# Tuning a nanobody against YdfG, round by round

YdfG is a bacterial NADP-dependent 3-hydroxy acid dehydrogenase. Our binder was a 113-residue nanobody.

Target sequence: MTRTWFITGTSSGFGLLLTRRLLERGDRVAATLRRPEALDGLRAEHGDRLWVRRLDVTDVEEVRAVVDAAFAELGTIDVVVNNAGYAVFAAVEEASDDQIREVIDTNLIGSISVTRAALPHLRAQRSGRFLQISTAGGQTAYPNFGYYHAAKWGIEASVRRSRRRSRRSASA

Starting nanobody: EVQLVESGGGVVQPGGSLRLSCVASRIIIRLYQFAWYRQTPGNQRDWLATIYLPTRIEYADSVKGRFTVSRDNAKNTVYLQMNSLRPEDTALYYCRDIGTEYWGQGTLVTVSS

Predicted starting complex, target first:
């Protein structure tokens, strides 16, 4: 069965790897990132299966507009993946106040904003799920991935990994 | 298939103004993000400005304060208003959907004294 995915943070790392793997198996991907040109090659390779838009998840109005555009153009979206801001936070105690604020804005506020923008659409289609990418922290990037939140309004499906919870929480 | 058609170029005196249009077909521009570029012969295209969703716009330093991007969703058109034009603004001007590799044919602007 072909599925449609909406993924934030797709320019590199796990987001890019996931996007590539999903496209290779014939799925559609709405890939979002701060610099869309990073996916020009992948877009040329996979054509209409790859939908690309610029998105800064810390910009609440941009999030709403881009999420709305994805659902308007792609119709049903089966999985929304909150991945933007999945980055190494080693030495957080050495970070400036601005760096700390950026980490929280991207990882927490950004995930909440995407979830809030997508929920009305998922409720209307009566299907779909969220994947929230998180890290256990520490110096090694990648990864204790991932858990689902099932939205309480009948959106079904969760895959729970039996790992330590991140100090940064994510919510539906 | 998506087509972007630029128009509005022409010959104008230094200090003059022109408004370029980029008409899109087969897409609803309200759902898209666009950029303007320009090119002189033998050179790469220079980025000028990008309009993001819903309304945020970024400009290159070389045109900031002189050029303005806007969109008219009813006409499915993106505009580039160019003011205080200089001879160095002479170029072929393009619009592009930044989420794809689709380019228009370009419209020529000549600023001559």
């Amino acid at each position: 069965m072909t599925r449609t995915w909406f993924i934030t943070g797709t320019s590199s790392g796990f987001g890019l790897l996931l996007t590539r793997r999903l496209l290779e198996r014939g799925d559609r991907v709405a890939a979002t990132l701060r610099r869309p040109e990073a996916l020009d090659g992948l877009r040329a390779e996979h054509g209409d299966r790859l939908w690309v838009r610029r998105l800064d998840v810390t910009d609440v109005e941009e999030v709403r507009a881009v999420v709305d555009a994805a659902f308007a153009e792609l119709g049903t979206i089966d999985v929304v993946v909150n991945n933007a801001g999945y980055a190494v936070f080693a030495a957080v105690e050495e970070a400036s106040d601005d760096q700390i604020r950026e980490v929280i804005d991207t990882n927490l506020i950004g995930s909440i904003s995407v979830t809030r923008a997508a929920l009305p659409h998922l409720r209307a289609q009566r299907s779909g799920r969220f994947l929230q990418i998180s890290t256990a922290g520490g110096q090694t990037a990648y990864p204790n991935f991932g858990y689902y939140h099932a939205a309480k309004w009948g959106i079904e499906a969760s895959v729970r990994r039996s790992r330590r919870r991140s100090r940064r929480s994510a919510s539906a | 298939e998506v087509q972007l058609v630029e128009s509005g170029g022409g010959v104008v005196q230094p200090g003059g103004s022109l408004r370029l249009s980029c008409v899109a077909s087969r897409i609803i521009i309200r759902l898209y993000q666009f950029a303007w570029y320009r090119q002189t012969p033998g050179n790469q295209r220079d980025w000028l400005a990008t309009i993001y969703l819903p309304t945020r716009i970024e400009y290159a330093d070389s045109v900031k304060g002189r050029f303005t991007v806007s969109r008219d969703n009813a006409k499915n058109t993106v505009y580039l208003q160019m003011n205080s034009l200089r001879p160095e603004d002479t170029a072929l001007y393009y619009c592009r959907d930044i989420g794809t590799e689709y380019w228009g044919q370009g419209t020529l602007v000549t600023v001559s004294s």

The site on YdfG centered on a strand carrying V52, R53 and R54. Flanking it were a helical patch with P36, E37, D40, R43 and A44, a loop with D59, and a helical stretch with E61, E62, A65, V66, A69 and E73.

Every structure and binding change here was computed, not measured. Numbering runs sequentially along each chain, without an antibody scheme. Mutations always refer to the nanobody, and each round built on the best design so far.

## Round 1: Q33Y, Y102Q

Applying Q33Y and Y102Q sent predicted binding sharply down. In CDR1, Q33 had rested against target R53 and R54 and hydrogen-bonded to the latter's backbone, while Y102 in CDR3 had no lasting contact. The variant could not be placed reliably, perhaps because tyrosine was too bulky for glutamine's spot. The starting design stayed.

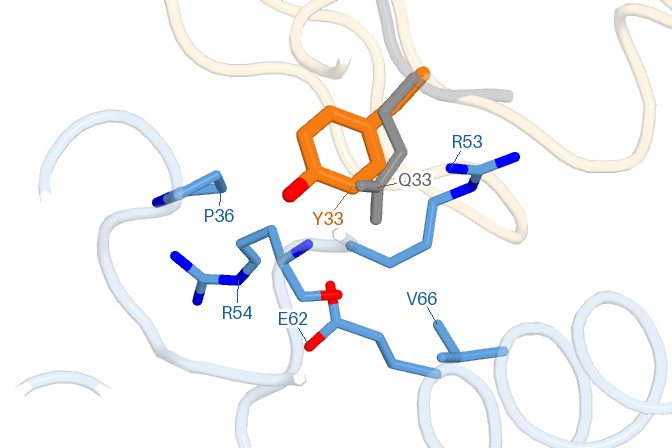
Q33Y overlaid on the earlier pose near target R53 and R54, with the old side chain gray, the new one orange and target residues blue. The close-ups each come from a single predicted structure, whose polar contacts are dashed; only those that persist from model to model count as bonds in the text.

## Round 2: L31F, Y32Q, R56F

The L31F, Y32Q and R56F variant was predicted to bind far more weakly than the starting design. L31 had leaned on target A69 and E73, Y32 had hydrogen-bonded to E73, and R56 in CDR2 had formed a salt bridge with E62. With no trustworthy pose, the loss could not be traced to one mutation.

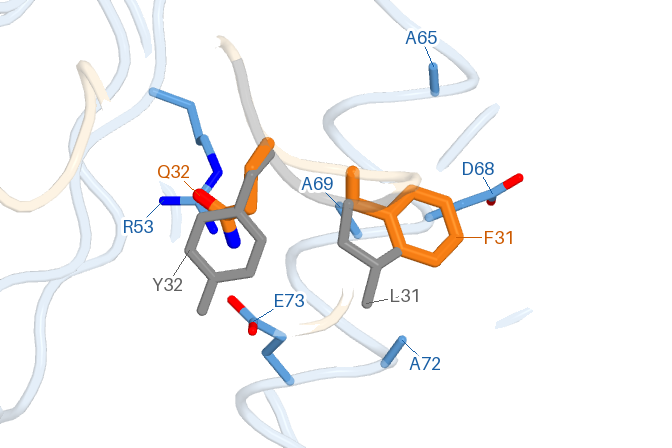
L31F and Y32Q overlaid on the earlier pose near target R53, A69 and E73.

## Round 3: Y52H, P54S, R56S

With Y52H, P54S and R56S, the modelled complex seemed more tightly bound. All three sit in CDR2. Y52 had lain against target R54, whereas H52 met E62. Proline had only nestled against target E61 and A65, but serine, with a hydroxyl and a free backbone NH, hydrogen-bonded to E62 through both side chain and backbone. R56S gave up the E62 salt bridge and merely grazed D59, yet it also removed a positive charge beside target R54.

Elsewhere, binder Q33 and Y37 gained hydrogen bonds to target E62 and E37 respectively, while L31 and Y32 lost theirs to R53 and E73. The new bonding around E62 plausibly outweighed the losses, and all three mutations were kept.

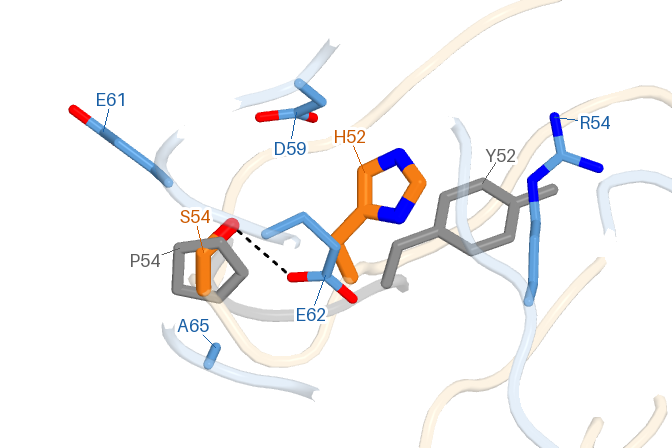
P54S and Y52H beside target R54, E61, E62 and A65.

## Round 4: T50K, S54R, R96S

Next came T50K, S54R and R96S, and predicted binding fell far below the best design so far. No dependable pose emerged. Lysine replaced a CDR2 threonine touching target R54, risking repulsion. Arginine replaced the serine bonded to E62, and R96S in CDR3 removed the charge that paired with target D40.

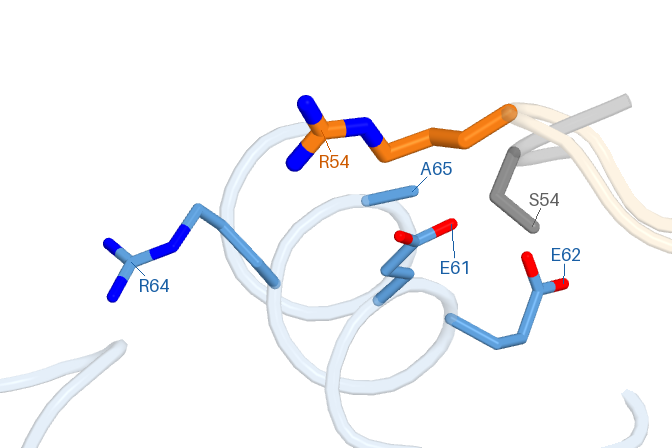
S54R overlaid on the earlier pose near target E61, E62 and R64.

## Round 5: Q33I, H52F, E101D

For Q33I, H52F and E101D, the prediction pointed steeply downward. Isoleucine cannot make Q33's side-chain hydrogen bonds to the target, and phenylalanine offers E62 a less polar neighbor than histidine. E101D shortened a CDR3 residue resting on target D40 and A44. These are only suspects, since the pose was unresolved.

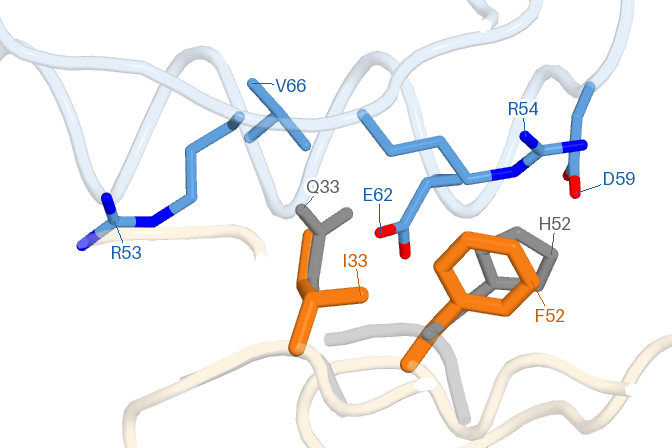
Q33I and H52F overlaid on the earlier pose near target R53, R54 and E62.

## Round 6: S54V, S56A, E58N

Introducing S54V, S56A and E58N lowered predicted binding dramatically. Valine lacks the hydroxyl that S54 offered target E62, and asparagine lacks the charge behind E58's salt bridge to target R54. S56 had hardly been in contact. Either polar loss might explain why the variant found no convincing position.

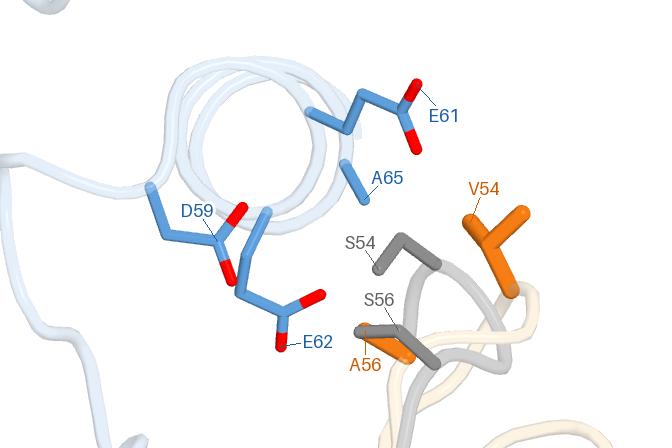
S54V and S56A overlaid on the earlier pose near target D59, E61 and E62.

## Round 7: S54T, R96Y, E101K

The S54T, R96Y and E101K variant had much weaker predicted binding than the best design so far, and an uncertain pose. Threonine kept a hydroxyl for target E62 but added bulk. Tyrosine could not replace the salt bridge to D40, and E101K, which reversed a charge beside D40, did not rescue the combination.

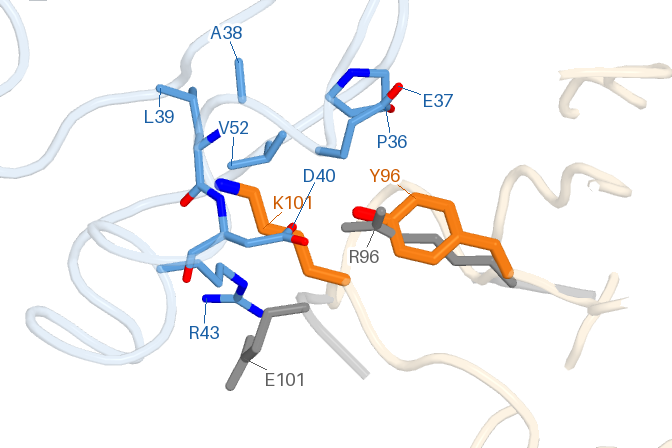
E101K and R96Y overlaid on the earlier pose near target E37, D40 and R43.

## Round 8: Y32M, Q33D, R96K

With Y32M, Q33D and R96K, the complex seemed far more loosely bound in the model, which could not settle on a placement. Y32 had only brushed target R53, and lysine preserved the charge facing D40. Q33D looked the likeliest problem, since it turned a hydrogen-bond donor to target E62 into a like-charged neighbor.

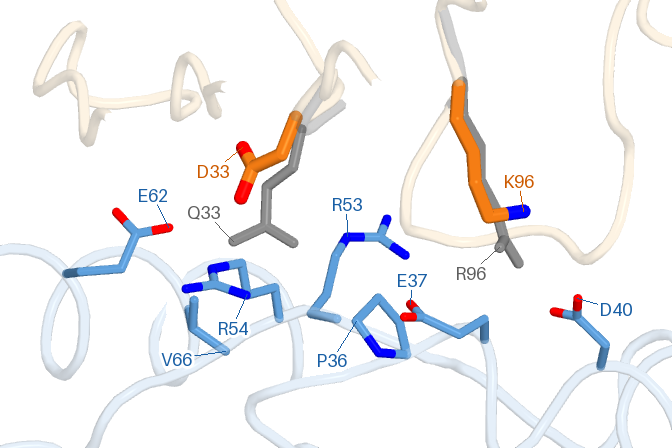
Q33D and R96K overlaid on the earlier pose near target D40, R54 and E62.

## Round 9: R96V, G99D

R96V and G99D gave a nanobody predicted to bind much more weakly. Valine removed the charge paired with target D40. G99 had hydrogen-bonded to target R43 through its backbone, and adding a side chain may have crowded that approach, though there was no reliable structure to check.

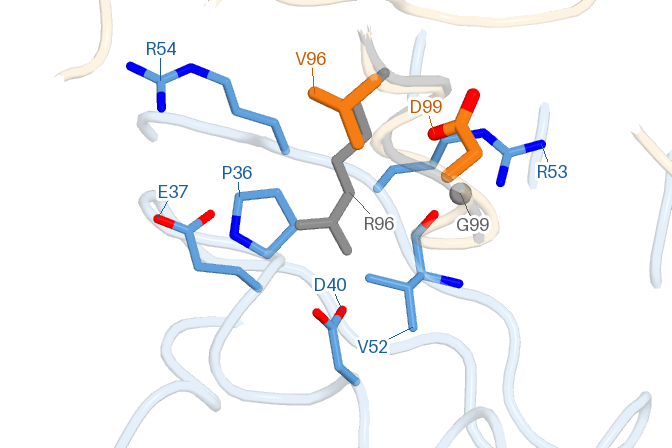
G99D and R96V overlaid on the earlier pose near target P36, D40 and V52.

## Round 10: Y32Q, S56N, R96K

For Y32Q, S56N and R96K, the predicted direction was upward. Q32 hydrogen-bonded to target R53, which tyrosine had only skimmed, and an amide oxygen is a natural partner for arginine. N56 remained at the fringe of D59. K96 kept the salt bridge to target D40, which also gained a hydrogen bond from the binder's framework W103.

All three were carried forward. Y32Q and R96K had each appeared in a variant that lost badly, a reminder that a combination's result is no verdict on each member.

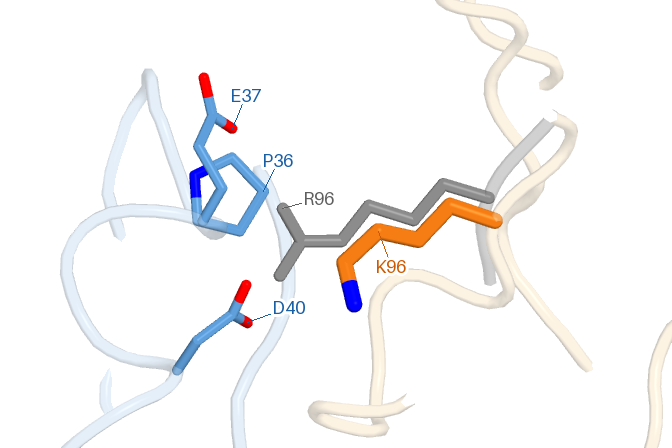
R96K beside target P36, E37 and D40.

## Round 11: L53P, T100D

Adding L53P and T100D made predicted binding plunge, leaving no credible pose. Binder L53 had covered target A65 and V66 and hydrogen-bonded to E62 through its backbone, and proline has no backbone NH to donate. T100 had lightly touched target D40 and R43, so aspartate may also have met repulsion from D40.

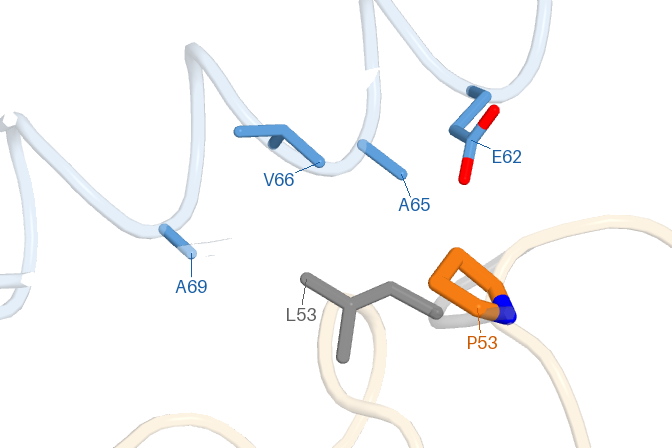
L53P beside target E62, A65, V66 and A69.

## Round 12: I98E, G99E

The I98E and G99E variant was expected to bind far less well than the best design so far. I98 had fitted against target P36, R53 and R54, and G99's backbone had bonded to R43. Nearby arginines might seem to invite glutamates, but no stable placement appeared. This spot may need nonpolar contact and compact residues more than opposite charge.

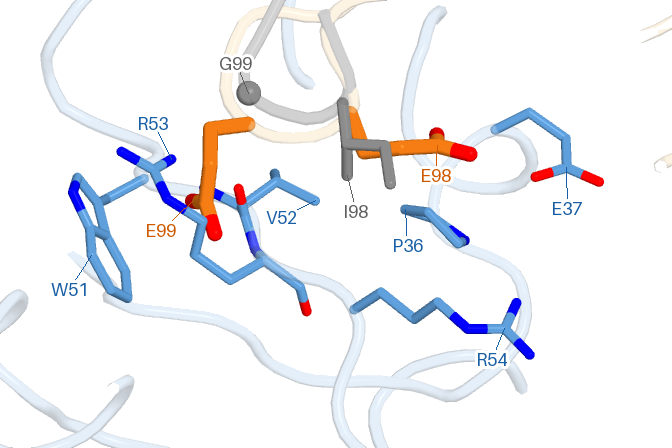
G99E and I98E overlaid on the earlier pose near target P36, R53 and R54.

## Round 13: L53M, T100R, E101D

With L53M, T100R and E101D, the modelled complex seemed much looser. M53 kept leucine's contacts and also reached target R53 and A69. However, R100 sat near the positive target R53, and D101 traded glutamate's fit against D40, R43 and A44 for a like-charge encounter with D40.

Binder Q32 and N56 gained hydrogen bonds, but Y37 lost target E37 and W47 lost target R54. Repulsion and these lost contacts probably outweighed the additions.

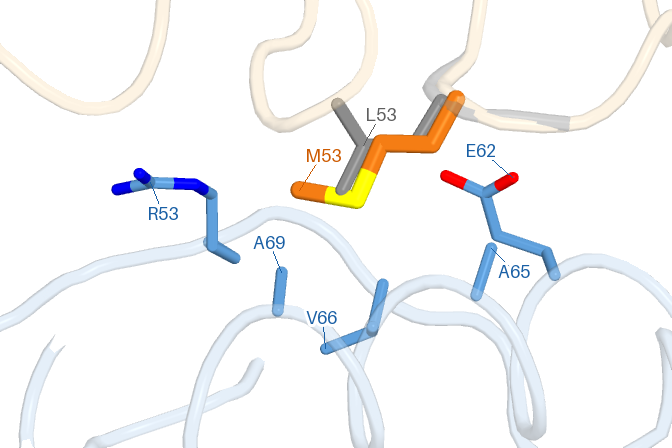
L53M beside target R53, A65, V66 and A69.

## Round 14: L53Y, S54V, E101D

Combining L53Y, S54V and E101D produced much weaker predicted binding and no clear pose. Tyrosine put a large ring where leucine had met target A65 and V66, valine again removed the hydroxyl bonded to E62, and aspartate shortened the side chain lying along D40, R43 and A44. Any could have contributed.

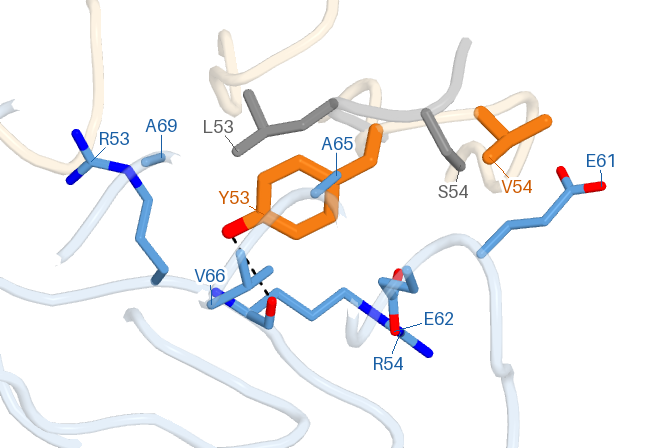
L53Y and S54V beside target E61, E62, A65 and V66.

## Round 15: H52Y, L53G, E101D

For H52Y, L53G and E101D, the binding prediction headed sharply down. Tyrosine returned where histidine had touched target E62, glycine removed the side chain covering A65 and V66, and position 101 was again shortened beside D40. Losing that hydrophobic cover is a plausible cause, but the pose was too uncertain to tell.

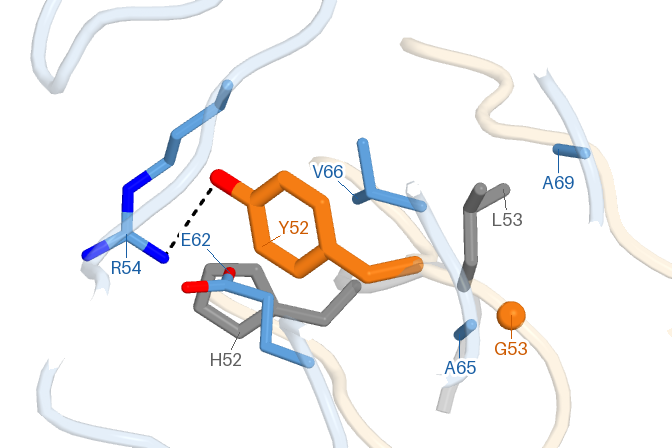
H52Y and L53G beside target E62, A65 and V66.

## Round 16: T50V, I98V

Applying T50V and I98V raised predicted binding. V50 touched target R54 as threonine had, with a methyl in place of the hydroxyl. The smaller V98 still met target P36 and R53 but no longer R54. Binder N56 gained a hydrogen bond to target E61, while S54 lost some close contact with E62 but kept its hydrogen bonds. The contacts do not fully explain the gain, which may reflect a subtly better fit. Both mutations were kept.

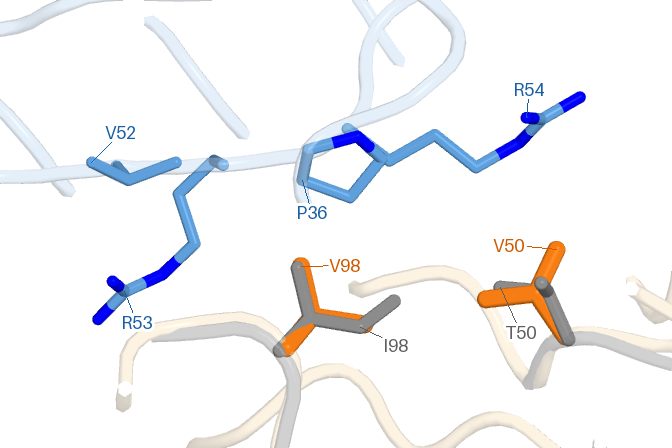
I98V and T50V beside target P36, V52, R53 and R54.

## Round 17: L53V, N56E, E101N

The L53V, N56E and E101N variant fell far short of the best design so far in predicted binding, with no secure pose. Valine offered less reach toward target A65 and V66, and asparagine shortened the side chain resting on D40, R43 and A44. N56E replaced a hydrogen-bond partner of target E61 with another acid, likely inviting repulsion.

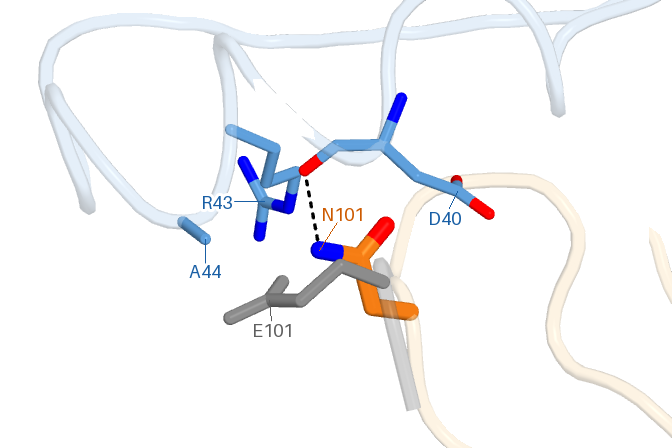
E101N beside target D40, R43 and A44.

## What this target wants

The overall best was the round 16 design, carrying Y32Q, T50V, Y52H, P54S, R56N, R96K and I98V. It was predicted to bind far better than the start, with moderate confidence in its interface.

Final nanobody: EVQLVESGGGVVQPGGSLRLSCVASRIIIRLQQFAWYRQTPGNQRDWLAVIHLSTNIEYADSVKGRFTVSRDNAKNTVYLQMNSLRPEDTALYYCKDVGTEYWGQGTLVTVSS

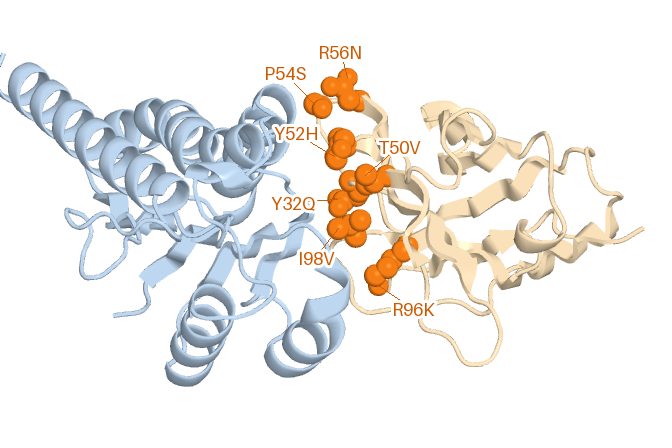
The final complex, with the target pale blue, the binder pale orange and side chains that differ from the start as orange spheres.

The predictions favor neutral polar residues around target E61 and E62: binder Q33, H52, S54 and N56. Next to them, L53 supplies a medium-sized hydrophobic side chain for A65 and V66.

Along the target's strand, they favor Q32 bonding to R53, Q33 and E58 engaging R54, and compact valines at binder positions 50 and 98. Target D40 is best met by a positive residue at 96, supported by W103. Binder Y37 bonds to target E37, G99 offers its backbone to R43, and E101 lies along D40, R43 and A44.

The predictions argue against new acids facing D40, E61 or E62, and against positive charges beside the target's R53 and R54. Every variant that replaced Q33, L53, S54, G99 or E101, or neutralized position 96, fared far worse. Because mutations always came in groups, these are positions to treat cautiously, and none was shown to be essential on its own.